Antibody mutations against a YCII-related domain

The binder covers a mostly helical surface of a YCII-related domain-containing protein from Pseudomonadota, where charged side chains are interspersed with small and hydrophobic ones. It is an antibody Fv, made of heavy and light variable domains. All structures and binding outcomes described here come from a predictive model, and none has been measured.

Target sequence: MFVVLLTYTKPMDAVEAVRGIHREFLDRLYQQDILLASGPQIPKTGGVLIARGGRSKDELMDILREDPFYIQDMATYNIIEFDPVKHHAAIKDLL

Starting design: VH: EVQLVQSGPELKKPGASVKVSCKASGYSFTNLYINWVRQAPGQGLEWMGWIHTKGGRTTYADDFKGRFVFSLDTSVSTAYLQISSLKAEDTAVYYCERLAPERNWGQGTLVTVSS VL: DIQVTQSPSSLSASVGDRVTITCITSTDVDDGINWYQQKPGKVPKLLISGADFLHPGVPSRFSGSGSGTDFTLTISSLQPEDVATYYCLQDWGSPWTFGQGTKVEIK

Modelled complex:
């Protein structure tokens, strides 16, 4: 599985103006069964994506390079791959 | 400085076609998102859809699926709106808007459809 | 599609008045509301994105608030140059949808 940490590199008014097309990109990843969850950090200094396993870290980064936030240099991306050796039974088939 | 310059006004008869241009300058065209918005005389704004300039992927609002076609000519950094089988109710100002990296509007193109 | 209902459809106020315009969405859009100003005979201008983030160069008398389904644009002290039609736009879900507009006039 992956945790992707986005950190904003532009002022929030610029980030918010692009968030609509960023959401459209994320919707496509949900439709492809790549993402499990996503949302803004609290406080709103960036975003978090939770992605399924089955791809390498490099393959996931190639997909994320199509994100409007990446293309427009709105955020930096830190991809953390982990082995979910313990998990809630409800998400066993989503890993 | 980024500019969106649209083609001039059009007067058409019902059943004709029109192609509105939206030329981008002052930024790389290859990673733009171009929004199209309609405003009939005395009416509000209507979102028509958008086109991504890398690969030409489009999204249309339901009312604009069919006769309305977004396209690109990347060699001249231009997005197009083509409307076929024009109807009187297509009379409107048509705007292009750049959605990224910053939001900027074209000046609008009046299309008038009358007999 | 996400319906966006804007109210009032028009209003008339005096210079210096506090003006509020509301925008209600048919489903939760989080903070995915933008506010546009369109002066007579001009192109629309983005005022606020993400419900409350003021676009650069927009006067500080403009502010936005709300989340979920209920959103507000406020002009703290109406000025003569604020005569315009104001629109909200939801960009949470495709298709994106505009409110019907609010025409603001000076008494």
């Amino acid at each position: 599985m992956f945790v992707v940490l986005l950190t904003y590199t532009k002022p929030m008014d610029a980030v918010e103006a692009v968030r609509g097309i960023h959401r459209e990109f994320l919707d496509r990843l949900y439709q492809q069964d790549i993402l499990l969850a996503s949302g803004p950090q609290i406080p709103k200094t960036g975003g978090v994506l939770i992605a399924r396993g089955g791809r390498s870290k490099d393959e996931l980064m190639d997909i994320l390079r199509e994100d409007p936030f990446y293309i427009q240099d709105m955020a930096t991306y830190n991809i953390i791959e982990f082995d979910p050796v313990k998990h809630h039974a409800a998400i066993k088939d989503l890993l | 400085e980024v500019q969106l310059v649209q083609s001039g006004p059009e007067l058409k008869k019902p059943g004709a076609s029109v192609k509105v241009s939206c030329k981008a300058s002052g930024y790389s065209f290859t990673n733009l998102y171009i929004n199209w918005v309609r405003q009939a005389p005395g009416q509000g704004l209507e979102w028509m859809g958008w086109i991504h300039t890398k690969g030409g992927r489009t999204t249309y609002a339901d009312d604009f699926k069919g006769r309305f076609v977004f396209s690109l000519d990347t060699s001249v950094s231009t997005a197009y709106l083509q409307i076929s089988s024009l109807k009187a109710e297509d009379t409107a100002v048509y705007y292009c808007e750049r959605l990224a990296p910053e939001r900027n509007w074209g000046q609008g193109t009046l299309v008038t459809v009358s007999s | 599609d996400i319906q966006v209902t804007q109210s009032p459809s028009s209003l008339s106020a005096s210079v210096g008045d506090r003006v509020t315009i509301t925008c209600i969405t048919s489903t939760d859009v989080d903070d995915g509301i933008n506010w546009y100003q369109q002066k007579p005979g001009k192109v629309p201008k983005l005022l606020i994105s993400g419900a409350d983030f003021l676009h650069p160069g927009v006067p500080s008398r403009f502010s936005g608030s709300g989340s979920g389904t209920d959103f507000t644009l406020t002009i703290s002290s109406l000025q003569p140059e604020d005569v315009a039609t104001y629109y909200c736009l939801q960009d949470w879900g495709s298709p994106w949808t505009f409110g019907q507009g609010t025409k603001v006039e000076i008494k």

Antibody residues carry the prefix H: for heavy or L: for light, and residues without a prefix belong to the target. Numbering is sequential along each chain and follows no antibody scheme. Each variant is made from, and compared with, the incumbent, meaning the best design so far. At first that is the starting design.

1. What happens when H:R103D reverses a charge in CDR-H3? Result: The variant ranks worse, and the starting design stays. H:Arg103 lies against Ala17 and hydrogen-bonds to its backbone, whereas aspartate makes no lasting contact. The contacts of H:Ala100 with Gln72 and of L:Phe53 with Asp13 also disappear. Arginine probably suits this spot because it is long and can donate a hydrogen bond, while aspartate is short and only accepts them.

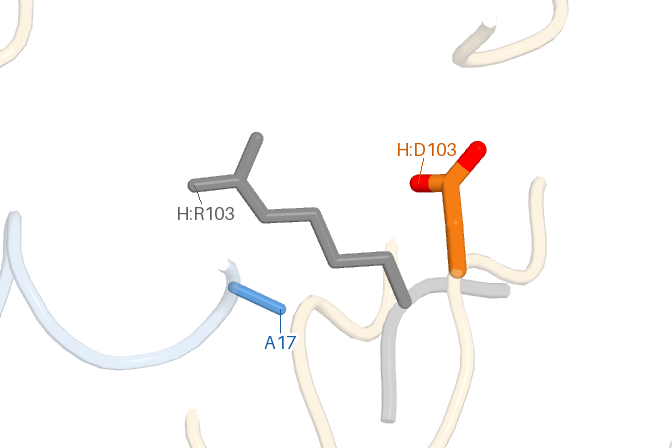
H:R103D beside Ala17, with the old side chain in gray, the new one in orange and target residues in blue. The close-ups each come from a single predicted structure, whose polar contacts are dashed; the text follows the consensus of the predictions, so the two can differ.

2. How does L:S49R, in the light-chain framework, affect the design? Result: Predicted binding is far weaker, so the mutation is dropped. L:Ser49 hydrogen-bonds to the backbone of Asp13 and rests against Glu16. With arginine, the model cannot place the antibody reliably, so new contacts cannot be read. A positive charge might seem a match for these acidic neighbors, but there is probably too little room for so long a side chain.

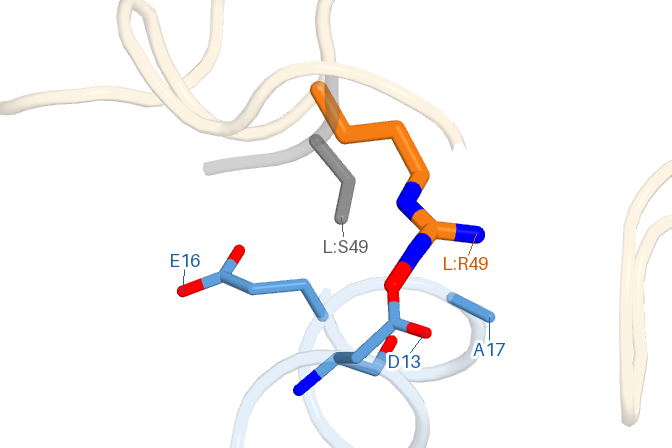
L:S49R with target residues Asp13, Glu16 and Ala17.

3. What follows from H:P101A, which replaces a proline in CDR-H3? Result: The calculation favors this variant, and it becomes the incumbent. Proline leans on Gln72, while alanine contacts Ala14 and makes a backbone hydrogen bond to Gln72. Removing the ring frees a backbone NH and relaxes the loop, which may let it settle more closely. The gain comes despite the loss of the H:Ala100 contact with Gln72 and the L:Asp31 salt bridge to Arg19.

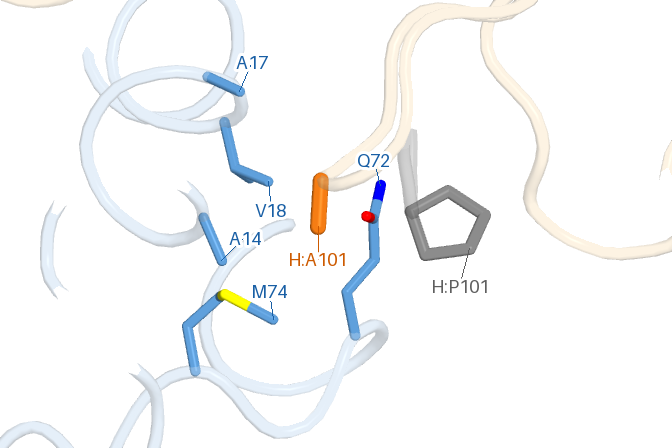
H:P101A among Ala14, Ala17, Val18, Gln72 and Met74.

4. Does adding a methyl group in CDR-L3 through L:S94T matter? Result: The mutation is predicted to improve binding and joins H:P101A in the incumbent. Serine has no persistent target contact, and threonine only grazes Glu24. Elsewhere, H:Tyr33 gains a hydrogen bond to Arg28. The branched side chain may steady the loop, but so light a touch does not clearly explain the gain.

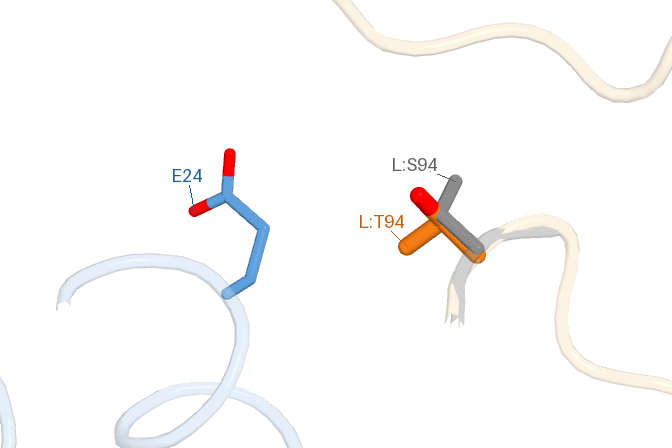
L:S94T next to Glu24.

5. What is the effect of removing a charge from CDR-L1 with L:D31Q? Result: The ranking is about the same, and aspartate is retained. L:Asp31 forms salt bridges with Arg23 and Lys44 but sits near the like charge of Glu16. Glutamine trades all of this for a hydrogen bond to Lys44, and L:Pro56 loses touch with Asp13. Lost attraction and relieved repulsion may roughly cancel.

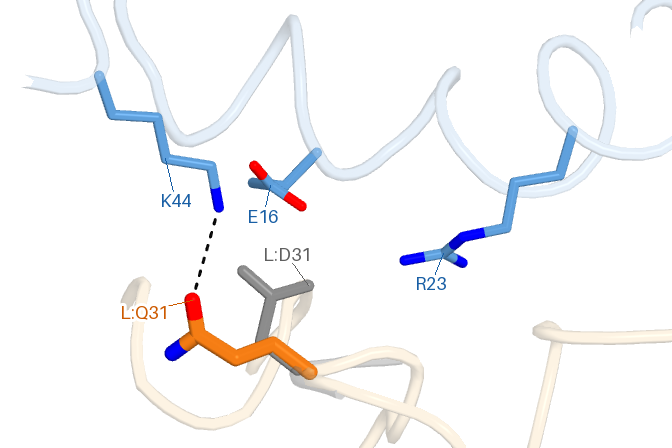
L:D31Q with Glu16, Arg23 and Lys44.

6. How does the design respond to L:F53T, a small polar residue in place of a ring in CDR-L2? Result: Predicted binding is essentially unchanged, so the incumbent stands. Threonine contacts Met12, Asp13 and Glu16 just as phenylalanine does, and L:Asp31 regains its salt bridge to Arg19. A large ring appears unnecessary for reaching this stretch of helix.

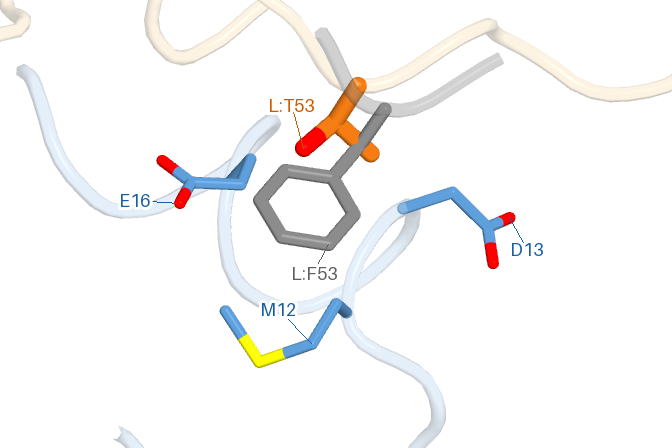
L:F53T against Met12, Asp13 and Glu16.

7. What about L:F53Y, which adds a hydroxyl to that ring? Result: The calculation has no clear preference, and phenylalanine stays. Tyrosine lies against the same Met12, Asp13 and Glu16. Its hydroxyl picks up no steady hydrogen bond to the target, which may be why it adds nothing.

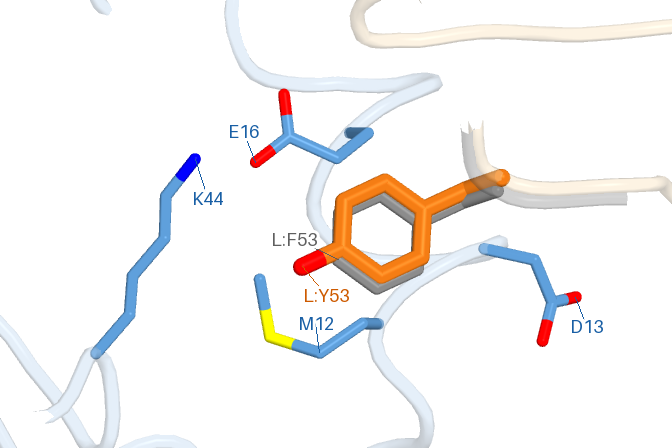
L:F53Y with Met12, Asp13, Glu16 and Lys44.

8. How does L:W92H, a smaller ring in CDR-L3, fare? Result: By the model, this variant is less likely to bind, and it is set aside. Tryptophan lies against Arg23, whereas histidine only brushes Arg23 and Asp27. L:Asp91 loses its backbone hydrogen bond to Arg23. A new salt bridge from L:Asp30 to Arg23 and closer contact between L:Thr94 and Glu24 do not compensate. The broad, electron-rich indole is probably the better surface for an arginine to rest on.

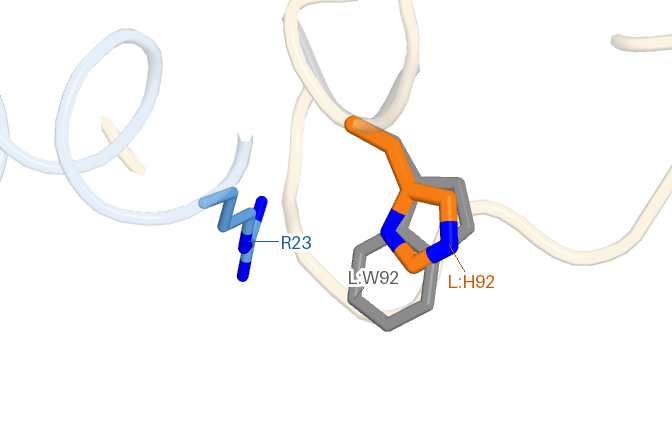
L:W92H beside Arg23.

9. What happens when H:Y33F removes a hydroxyl from CDR-H1? Result: The variant ranks level with the incumbent and is not adopted. Phenylalanine keeps the contact with Ile21 but cannot make tyrosine's hydrogen bond to Arg28. That bond therefore seems to contribute little, which also makes it a doubtful explanation for the earlier gain from L:S94T.

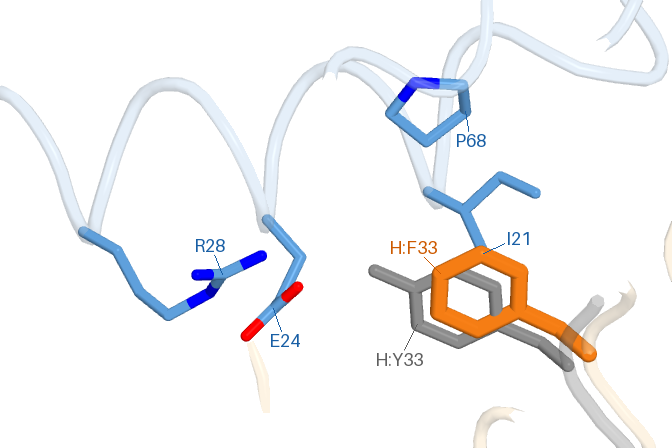
H:Y33F with Ile21, Glu24, Arg28 and Pro68.

10. What does L:F53V, a branched aliphatic residue in CDR-L2, do? Result: Predicted binding is stronger, and valine joins H:P101A and L:S94T in the incumbent. It touches Met12, Asp13 and Glu16, as phenylalanine does, while L:Asp91 loses its backbone hydrogen bond to Arg23. These contacts do not explain the gain. Since the similarly shaped threonine gives no benefit, the position may prefer a side chain that is both compact and nonpolar.

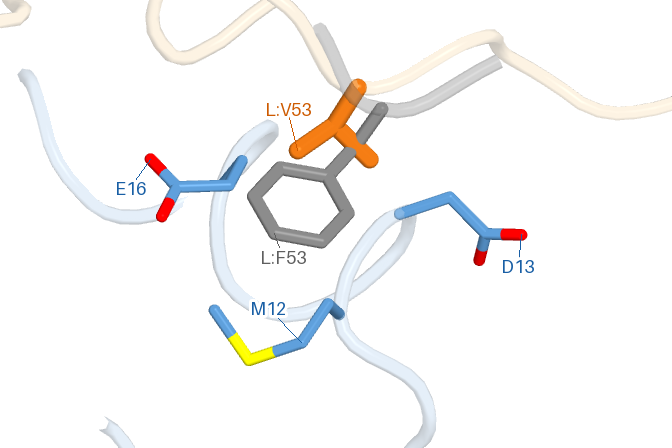
L:F53V against Met12, Asp13 and Glu16.

11. What comes of L:W92E, which puts an acid in CDR-L3 opposite Arg23? Result: The variant is disfavored by the calculation, and tryptophan remains. Glutamate does form a salt bridge with Arg23, replacing the ring's contact. That arginine already pairs with L:Asp31 and L:Asp91, so another acid may offer little. Together with the histidine result, this suggests that the size and flat face of tryptophan are what count.

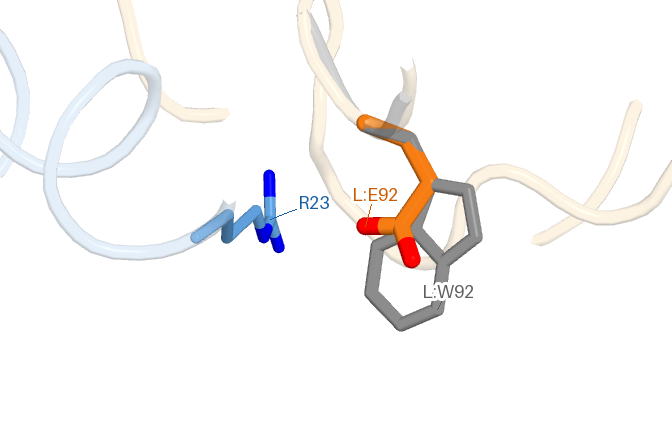
L:W92E beside Arg23.

12. How does H:Y33M, a flexible side chain in place of the CDR-H1 ring, compare? Result: The model sees little difference, and tyrosine is kept. Methionine still reaches Ile21, the hydrogen bond to Arg28 goes, and neighboring H:Leu32 gains contact with Ile71. As with phenylalanine, hydrophobic cover for Ile21 appears sufficient, and it need not be aromatic.

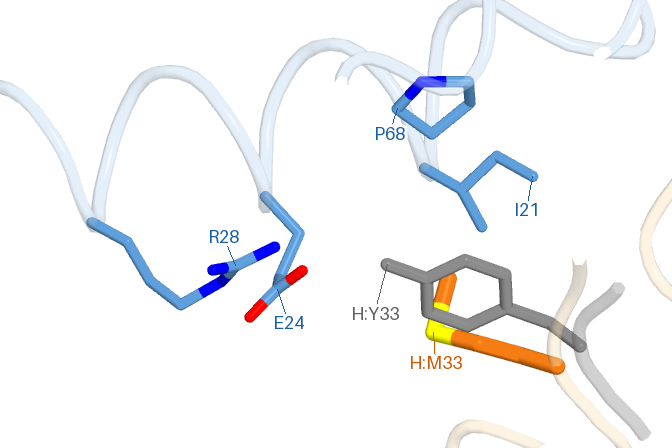
H:Y33M with Ile21, Glu24, Arg28 and Pro68.

13. What is the effect of H:L32I, which moves a side-chain branch in CDR-H1? Result: Predicted binding holds about steady, leaving the incumbent in place. Leucine just skims Gln72, and isoleucine has no stable target contact. With so little to lose, this position seems peripheral to the interface.

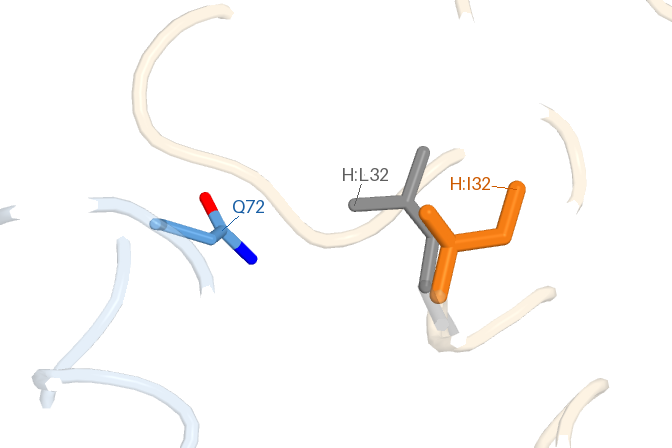
H:L32I near Gln72.

14. How does the model judge L:W96F, a change of aromatic residue in CDR-L3? Result: The variant ranks about the same and is not carried forward. Tryptophan covers Gly20 and Ile21, while phenylalanine covers only Gly20, and L:Asp91 recovers its backbone hydrogen bond to Arg23. Glycine leaves a flat patch on the helix, which either ring can apparently occupy.

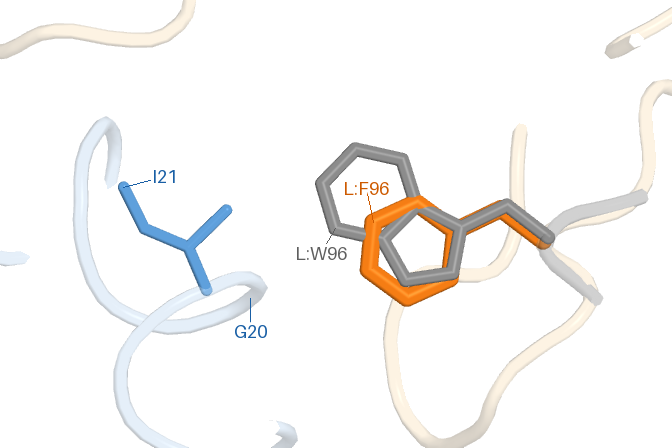
L:W96F over Gly20 and Ile21.

15. What happens when L:V53I lengthens the CDR-L2 valine? Result: The mutation is neither favored nor disfavored, so valine stays. Isoleucine keeps the contacts with Met12, Asp13 and Glu16. Its parity with valine fits the idea that this position suits a branched, nonpolar side chain smaller than an aromatic ring.

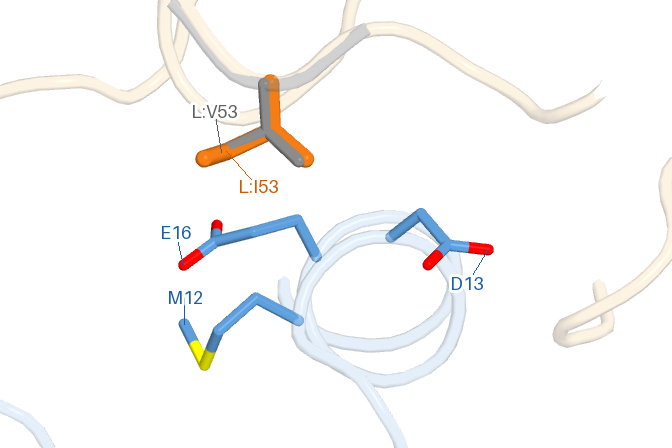
L:V53I against Met12, Asp13 and Glu16.

16. What does H:W50L do in CDR-H2? Result: There is no clear shift in predicted binding, and the incumbent is unchanged. Tryptophan rests on Ile21 and Glu24, whereas leucine makes no sustained contact, and H:Tyr33 loses its hydrogen bond to Arg28. The contacts alone would suggest a penalty and do not explain the tie. Other residues around Ile21 and Glu24 may be enough to hold this region.

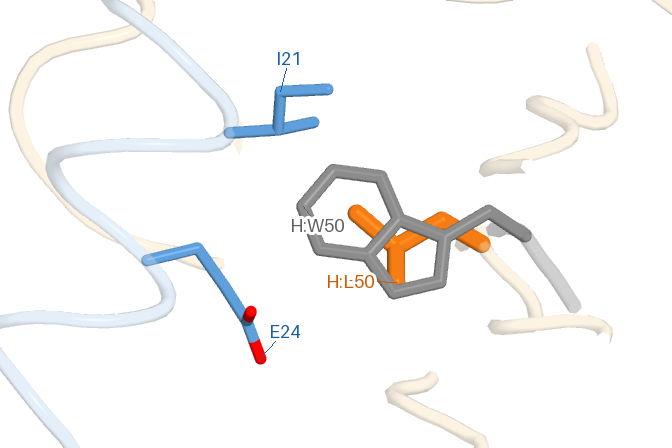
H:W50L with Ile21 and Glu24.

17. What follows when L:G50L adds a side chain to CDR-L2? Result: The variant ranks far worse and is rejected. Glycine makes only glancing contact with Glu16, and with leucine the model finds no trustworthy arrangement of the complex. Leucine may crowd the target helix, or the loop may need a backbone shape that glycine adopts most easily.

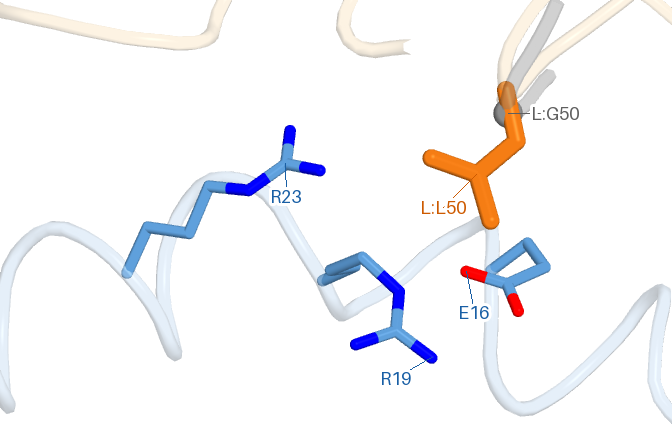
L:G50L with Glu16, Arg19 and Arg23.

The best design overall combines H:P101A, L:S94T and L:F53V. It ranks far better than the starting design, and the model is confident about its interface.

Final design: VH: EVQLVQSGPELKKPGASVKVSCKASGYSFTNLYINWVRQAPGQGLEWMGWIHTKGGRTTYADDFKGRFVFSLDTSVSTAYLQISSLKAEDTAVYYCERLAAERNWGQGTLVTVSS VL: DIQVTQSPSSLSASVGDRVTITCITSTDVDDGINWYQQKPGKVPKLLISGADVLHPGVPSRFSGSGSGTDFTLTISSLQPEDVATYYCLQDWGTPWTFGQGTKVEIK

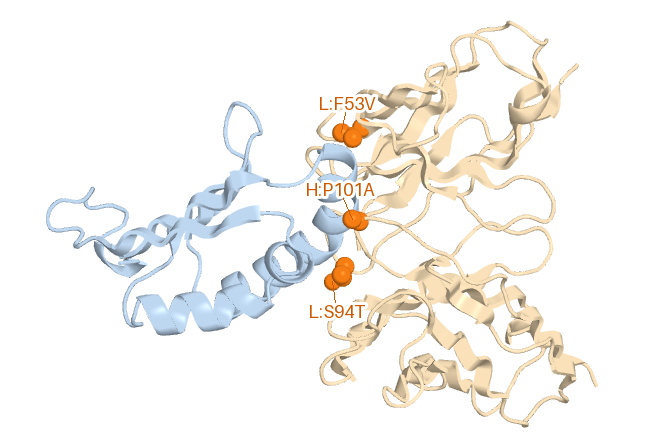
The whole final complex, with the target in pale blue, the binder in pale orange and side chains that differ from the start as orange spheres.

What does this target want from a binder? The predictions favor a close fit along the helical stretch from Met12 to Arg28. Near Met12, Asp13 and Glu16, they favor valine or isoleucine at L:53, beside the small L:Ser49 and L:Gly50. In CDR-H3, they favor alanine over proline at H:101, where the backbone bonds to Gln72, and arginine over aspartate at H:103, which reaches the backbone of Ala17. In CDR-L3, they prefer tryptophan at L:92 against Arg23, and threonine over serine at L:94, though the reason for the latter is unclear.

Around Gly20 and Ile21 the model is more permissive, accepting tyrosine, phenylalanine or methionine at H:33 and either tryptophan or phenylalanine at L:96. Single substitutions at H:32, H:50 and L:31 also make little difference. Salt bridges from H:Lys54 to Glu66, H:Arg57 to Glu24 and L:Asp91 to Arg23 persist in the final model, but their importance is untested.

Above all, the predictions argue against bulky replacements at L:49 and L:50. They also disfavor an acid at H:103 and trading L:Trp92 for a smaller ring or an acid, even one that forms a salt bridge.